The site on this SpoVG family protein from Bacillota poses a problem of mixed chemistry. A binder must cover a proline-containing loop and the leucines and tyrosine of a helix, while accommodating the charged side chains among them. The structures and binding effects described here are all computed, and none was measured.

Target sequence: MNRQQNAVRPSESPPMEIEVKIYRPSPKGPVLADASVTLNGCFAIRGVQVREGKNGPFISMPSRQVRGEYRDICFPCTREFKQSFDQAVLNAYRMELTQDMEQPPEEQLEQDGPALGGMTM

Starting nanobody (VHH): QVQLVESGGGLVQAGGSLRLSCAASGFTVSTSLMRWYRQAPGKEREWVAAINGRRGSTYYADSVKGRFTISRDNAKNTVYLQMNSLKPEDTAVYYCNVLTFLSPSTLYEYWGQGTQVTVSA

Folding the sequences together gives this model.
């Protein structure tokens, strides 16, 4: 198996691992859901949204207003990664619609029982 | 081919009831986001109600809560809007709408032709 031992070195970086959690699905729109994206198990992006647009749903990155214009705080900067990123978010939204698996308990902790109670627990 | 066919509209006196139907083909209602919208003359189209994917969770605009009920029959691939305690301000063309995945990462939106509901004082 000499081909596997010597000749095969991918000239490209390993694919980035993209993990998505969907929050607060909303049927009304234009925001259909919030999403949290974790890259390579070690970098989390919050404030990603699945949104309705004129040409169908799209993925909106977290942004802030700078001198009267909104600018993304972070974003996929290559066409290939943008496609992978958007597909991962949309796949997670599809799983939410089909409800094939329960969401992790982590979602319930973010609803902050202590904040709702207004008291120290 | 995706189709949404509304029926059940008509003329009714205030305080009356109607049940709208949306017969769907080309996709599965139970794995899609099904919505009702309405548009009164001279006004923007507004969201009325939704039933979400496999969970079947229901959602309502504030203006119709307690009076309207969205439901579905998955065996018939049909969604219903039961409208009770109708008011003249409910007069509008009612549209069935769907957000559905026809491929793993592409979310599609379709509209029905609409059905007229007229509520006389």

Numbering is sequential along each chain, not by an antibody scheme. Each candidate is made from, and compared with, the best design so far, called the parent sequence.

## Candidate 1: position 99

Changing Leu99 to Asn in CDR3 makes predicted affinity much lower. The leucine rests against target Leu32, whereas the variant cannot be placed with confidence. An amide of similar size probably makes a poor partner for that hydrocarbon surface.

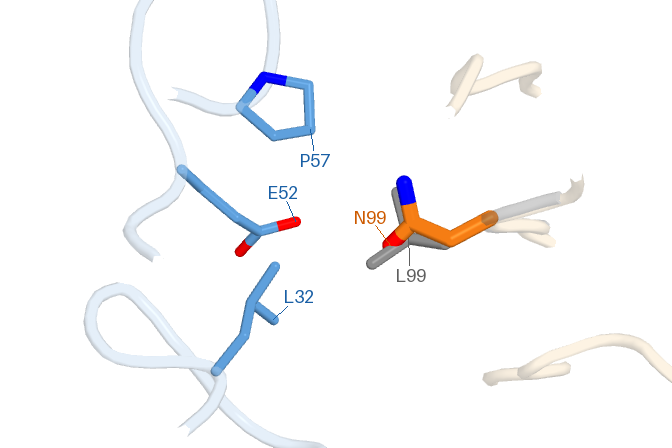
Leu99 to Asn on the parent pose near target Leu32, Glu52 and Pro57, with the old side chain gray, the new orange and the target blue. Throughout, dashed lines are the polar contacts of just the one model drawn; some don't hold up in repeat predictions, and the text doesn't count them.

## Candidate 2: positions 33, 99 and 101

Leu33 to Met in CDR1, with Leu99 to Val and Phe101 to Tyr in CDR3, ranks far lower. The original residues cover target Pro27, Leu32 and the helix, respectively. No reliable pose emerges, and the three effects cannot be separated.

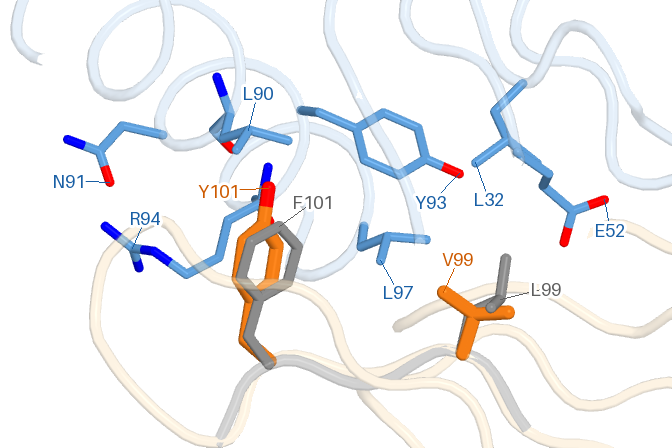
Phe101 to Tyr and Leu99 to Val on the parent pose, near target Leu32, Tyr93 and Leu97.

## Candidate 3: position 101

Phe101 to Tyr alone is predicted to diminish binding sharply. The phenyl ring lies among target Leu90, Tyr93, Arg94 and Leu97, and adding a hydroxyl leaves the pose uncertain. This patch may offer the hydroxyl neither room nor a hydrogen-bond partner.

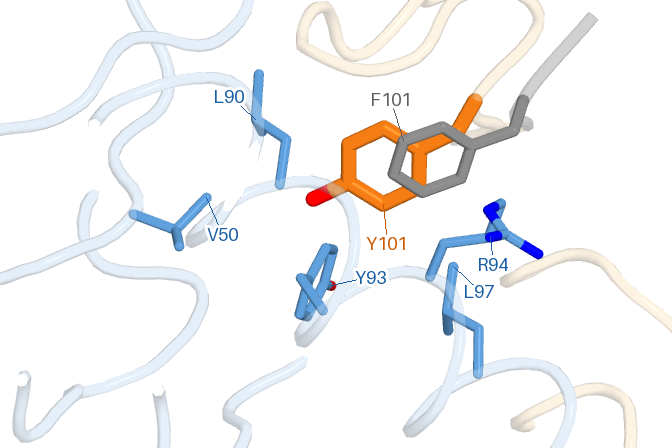
Phe101 to Tyr on the parent pose, near target Leu90, Tyr93, Arg94 and Leu97.

## Candidate 4: position 107

Leu107 to His in CDR3 is far inferior by the score. Leucine sits against target Pro57 and Tyr93, while histidine only grazes target Asn55. The binder shifts, and its Pro104 loses a backbone hydrogen bond to target Arg94. The nonpolar contact seems to hold this loop in place.

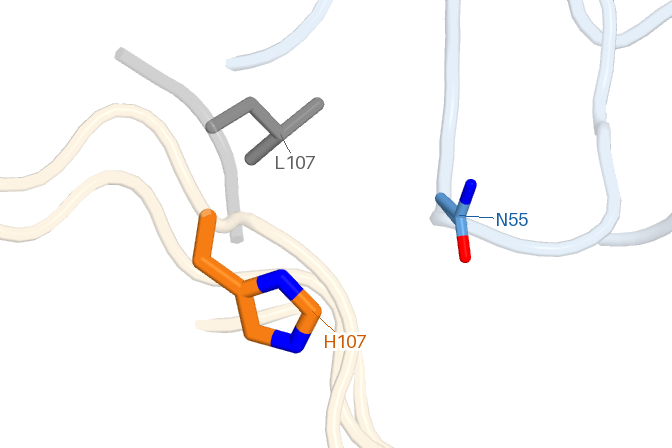
Leu107 to His near target Asn55, with the parent laid onto the new pose.

## Candidate 5: positions 33 and 59

With Leu33 to Ser and, in CDR2, Tyr59 to Trp, predicted affinity is much lower. Both original residues touch target Pro27, and the variant has no dependable placement. Shrinking one while enlarging the other may spoil the fit around the proline.

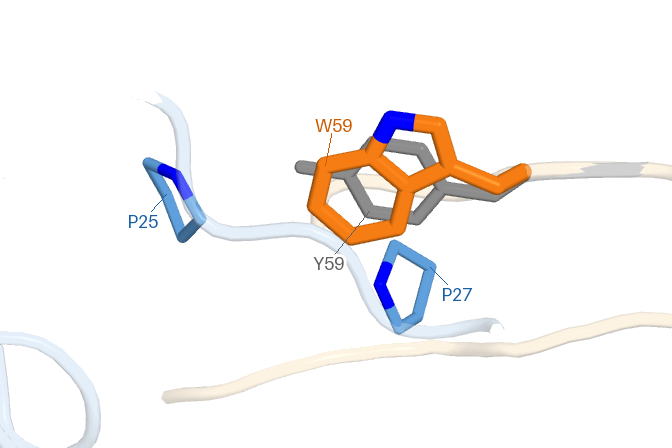
Tyr59 to Trp on the parent pose, near target Pro25 and Pro27.

## Candidate 6: position 101

Phe101 to Gly ranks lower. The ring's helix contacts dwindle to a light touch on target Arg94, although binder Leu99 gains target Pro57 and binder Leu107 gains Arg94. The penalty is smaller than with tyrosine, perhaps because neighbours can partly compensate for a gap.

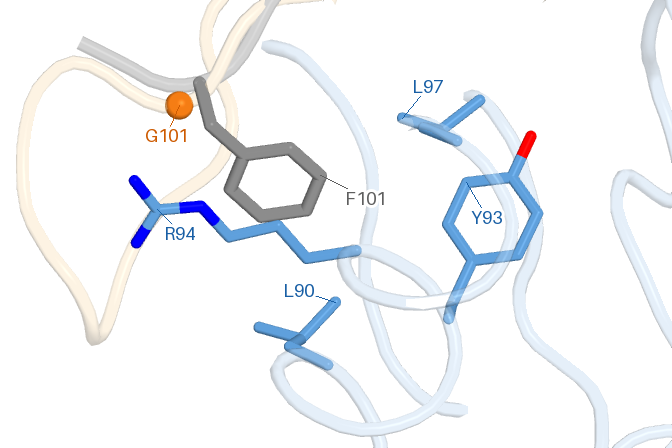
Phe101 to Gly beside target Leu90, Tyr93, Arg94 and Leu97.

## Candidate 7: positions 57, 104 and 105

Ser57 to Arg in CDR2, with Pro104 to Asn and Ser105 to His in CDR3, is predicted to boost binding. Arg57 brushes target Asp100, where serine had no steady partner. Position 104 loses its bond to target Arg94, and position 105 trades packing on target Gln87 for glancing contacts. In the shifted pose, binder Leu33 gains target Leu97 while binder Ala50 leaves target Pro27. These contacts do not clearly explain the gain. All three changes enter the parent sequence.

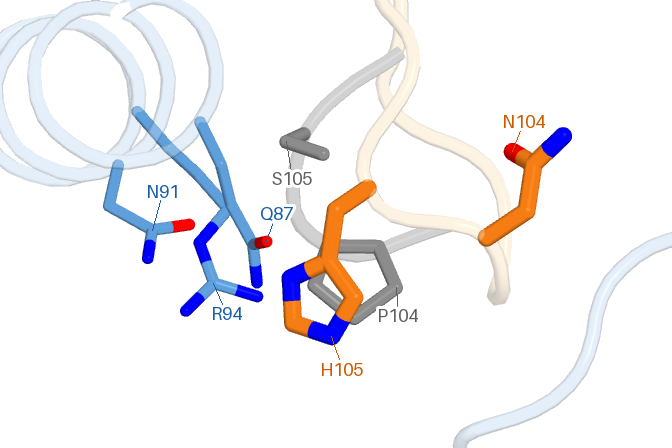
Ser105 to His and Pro104 to Asn near target Gln87, Asn91 and Arg94, with the parent laid onto the new pose.

## Candidate 8: positions 31, 32 and 105

Combining Thr31 to Arg and Ser32 to Asn in CDR1 with His105 to Tyr ranks far lower. Tyr105 settles against target Gln87, but the CDR1 contacts with target Thr98 and Leu97 fade. As the binder moves, its Phe101 also loses target Tyr93, which may outweigh anything gained at the edge.

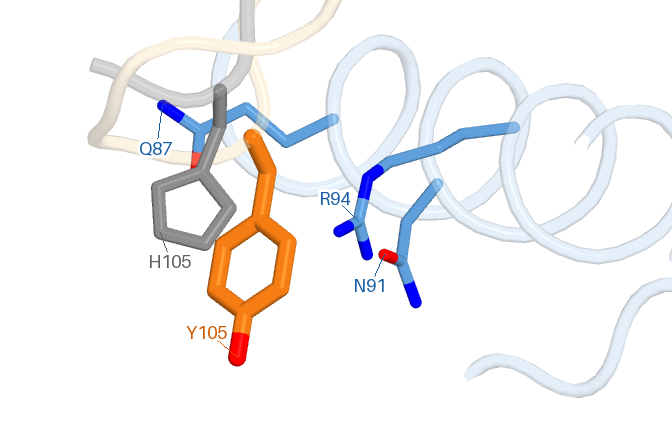
His105 to Tyr beside target Gln87, Asn91 and Arg94.

## Candidate 9: positions 30 and 105

Predicted affinity is higher with Ser30 to Arg in CDR1 and the reversion His105 to Ser. Histidine's loose contacts give way to a hydrogen bond from the Ser105 backbone to target Gln87, and a shift lets binder Asn52 bond to the backbone of target Leu97. Position 30 has no steady contact before or after, so any contribution is presumably indirect. Both changes are kept.

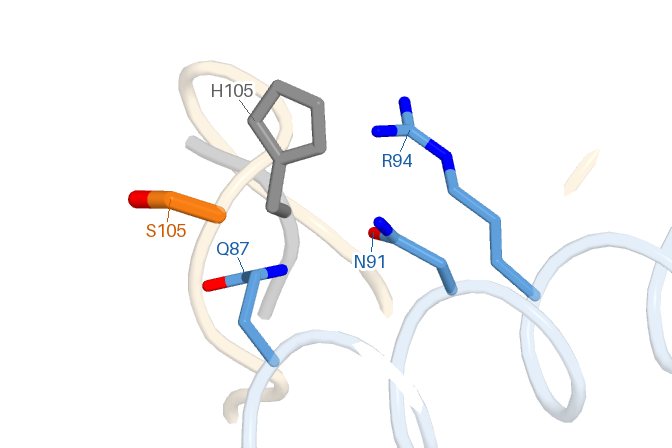
His105 to Ser beside target Gln87, Asn91 and Arg94.

## Candidate 10: positions 35, 54 and 99

Arg35 to Tyr, Arg54 to Ile and Leu99 to Tyr, one in each CDR, are together far inferior by the score. Arg35 had a salt bridge to target Glu52 and a hydrogen bond to the backbone of target Pro27; tyrosine merely leans on that proline. The binder docks differently, with Ile54 skimming target Thr98 and position 99 leaving target Leu32 for Arg94. Two anchors appear to be lost at once.

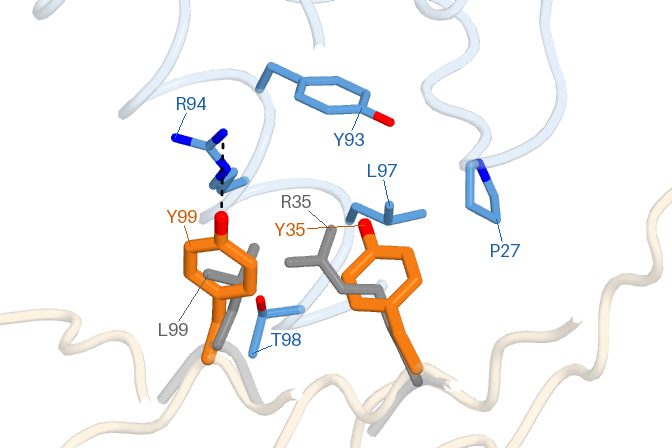
Arg35 to Tyr and Leu99 to Tyr near target Pro27 and Arg94, with the parent laid onto the new pose.

## Candidate 11: position 35

By itself, Arg35 to Val is predicted to diminish binding greatly. Short, uncharged valine cannot replace the bonds to target Glu52 and Pro27, and no convincing pose is found. This suggests that the arginine's reach and charge help orient the binder.

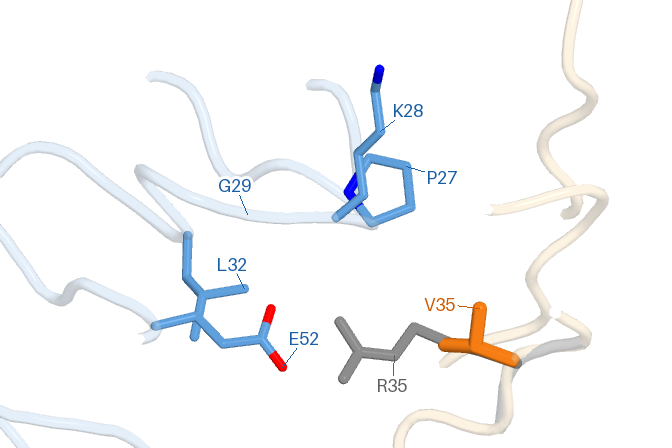
Arg35 to Val on the parent pose, near target Pro27 and Glu52.

## Candidate 12: positions 101 and 107

The pair Phe101 to Leu and Leu107 to Tyr ranks far lower. Both original residues press on target Tyr93, and the variant's placement is unreliable. The aromatic and aliphatic shapes apparently cannot trade places.

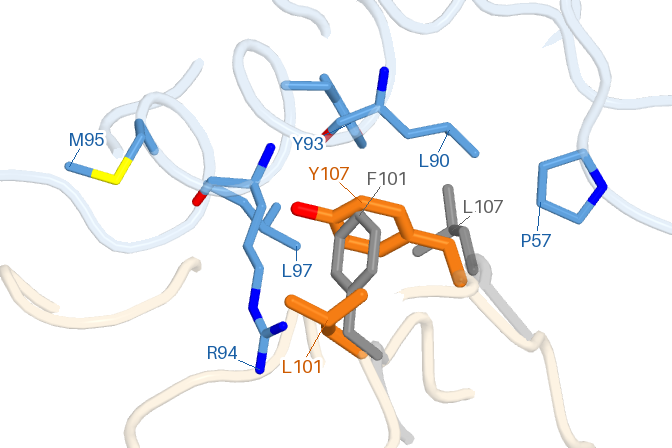
Leu107 to Tyr and Phe101 to Leu on the parent pose, near target Pro57, Leu90 and Tyr93.

## Candidate 13: positions 52, 104 and 105

Asn52 to Ile in CDR2, with Asn104 to Arg and Ser105 to Val, gives lower predicted affinity. Positions 52 and 105 lose their hydrogen bonds to target Leu97 and Gln87 as the pose shifts. Arg104 gains packing on target Asn91 and a backbone bond to target Arg94, seemingly too little to compensate.

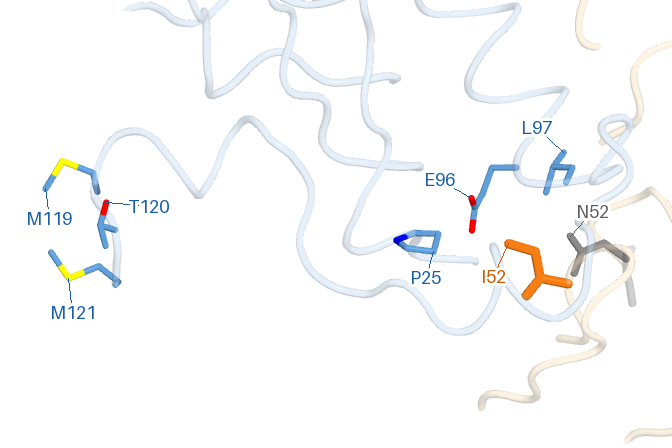
Asn52 to Ile beside target Pro25, Glu96 and Leu97.

## Candidate 14: position 33

Leu33 to Ile is far inferior by the score. Isoleucine keeps target Pro27 and Leu97 and adds Tyr93 and Thr98. However, the binder shifts, and its Thr31, Trp47 and Phe101 lose target Thr98, Pro27 and Tyr93, respectively. Branching nearer the backbone probably wins local contacts at the expense of the overall fit.

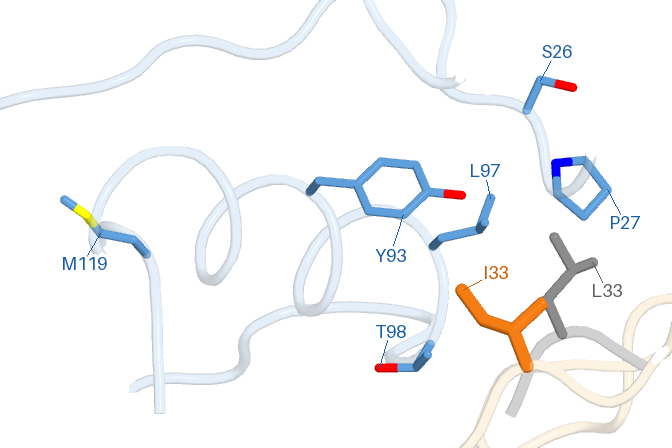
Leu33 to Ile beside target Pro27, Tyr93, Leu97 and Thr98.

## Candidate 15: position 52

Asn52 to Arg is superior by the score and is carried forward. The hydrogen bond to target Leu97 is replaced by packing on target Pro25 and Leu97 and a salt bridge to target Glu96. With the accompanying shift, binder Arg54 takes over from Gly53 in pairing with the Leu97 backbone. Unlike isoleucine, arginine offers both a long nonpolar stem and a charged tip, which likely suits this mixed surface.

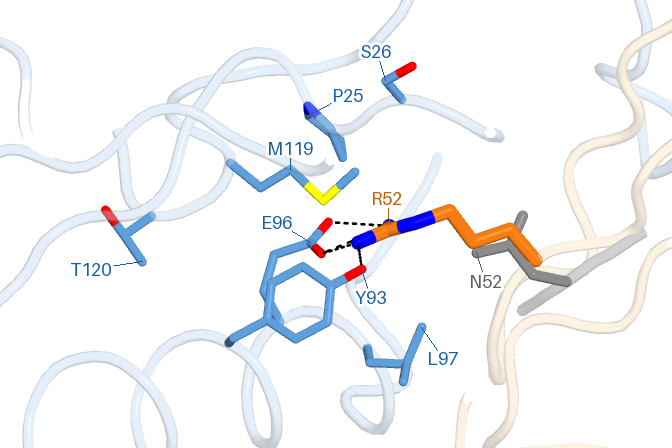
Asn52 to Arg beside target Pro25, Glu96 and Leu97.

## Candidate 16: positions 33, 57 and 107

Predicted affinity is much lower after Leu33 to Phe, Arg57 to Leu and Leu107 to Ile. Ile107 keeps leucine's partners, and Leu57 scarcely reaches target Asp100. Phe33 adds target Leu97, but binder Thr31, Ala50 and Arg52 lose target Thr98, Pro27 and Pro25. Crowding by the ring is plausible, though not tested alone.

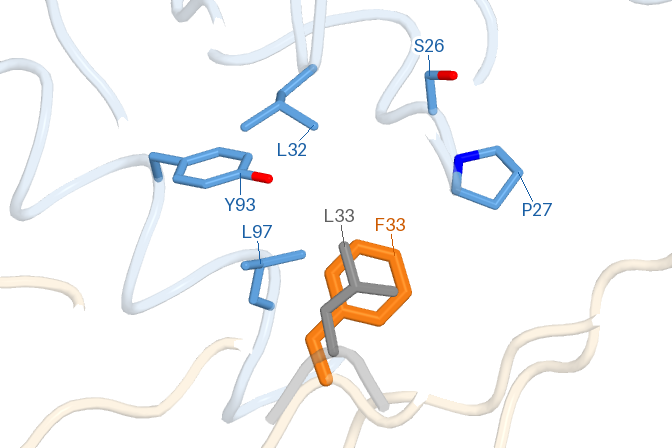
Leu33 to Phe beside target Pro27, Tyr93 and Leu97.

## Candidate 17: positions 33, 59 and 109

Leu33 to Gln, Tyr59 to Leu and, in CDR3, Glu109 to Val together rank far lower. Valine removes a like-charge pairing with target Glu52, and positions 33 and 59 still touch target Pro27. Yet binder Arg52 and Arg54 lose their hold on target Leu97. A polar amide against the proline, or the missing aromatic ring, may mask any electrostatic relief.

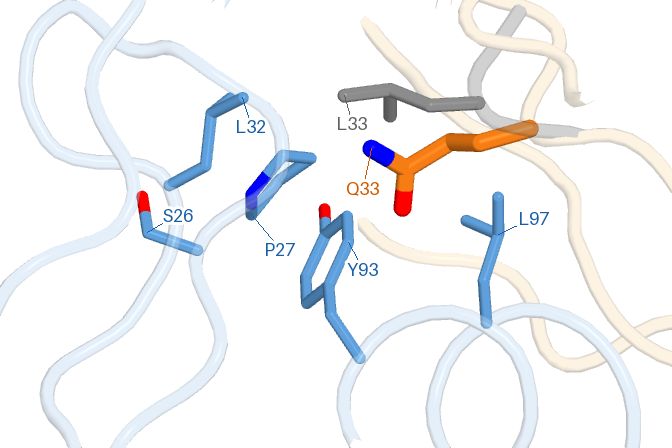
Leu33 to Gln beside target Pro27, Tyr93 and Leu97.

## Candidate 18: positions 58 and 99

Thr58 to Ser in CDR2, with Leu99 to Phe, is predicted to diminish binding severely. Neither residue at 58 makes a steady contact. Phe99 spreads beyond target Leu32 to Glu52 and Pro57, while binder Arg54 loses its backbone bond to target Leu97 and the adjacent packing. The larger ring may prevent CDR2 from seating as before.

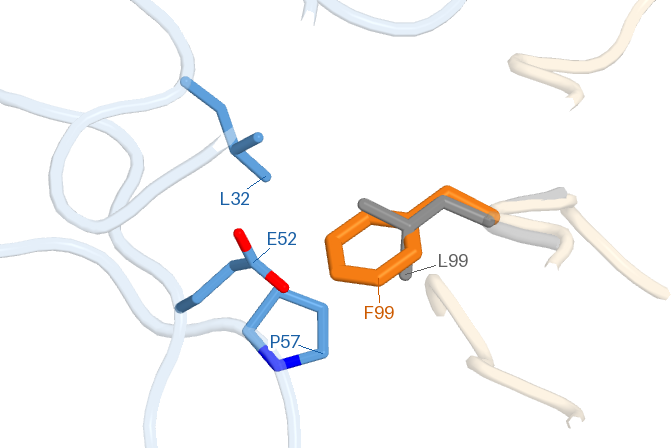
Leu99 to Phe beside target Leu32, Glu52 and Pro57.

## What the target wants

Candidate 15 is the best overall and ranks far higher than the start. It carries Ser30 to Arg, Asn52 to Arg, Ser57 to Arg and Pro104 to Asn, and its interface is confidently modelled.

Final sequence: QVQLVESGGGLVQAGGSLRLSCAASGFTVRTSLMRWYRQAPGKEREWVAAIRGRRGRTYYADSVKGRFTISRDNAKNTVYLQMNSLKPEDTAVYYCNVLTFLSNSTLYEYWGQGTQVTVSA

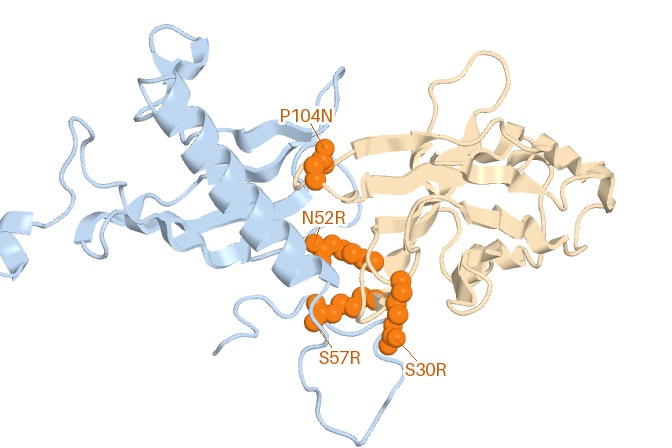
The final complex, with the target pale blue, the binder pale orange and side chains that differ from the start as orange spheres.

The predictions favor a closely fitted nonpolar core: binder Phe101 on the target helix, Leu99 on target Leu32, and Leu107 against target Pro57 and Tyr93. Binder Leu33, Trp47, Ala50 and Tyr59 surround target Pro27.

Around that core, they favor arginines at binder positions 35 and 52, paired with target Glu52 and Glu96. The preferred pose also has hydrogen bonds from the backbones of binder Arg54, Leu102 and Ser105 to target Leu97, Arg94 and Gln87. The changes at 30, 57 and 104 were never isolated, so their individual value is uncertain.

The predictions disfavor removing Arg35 and altering the polarity, bulk or branching of the core leucines and phenylalanine, even when the new side chain touches more of the target.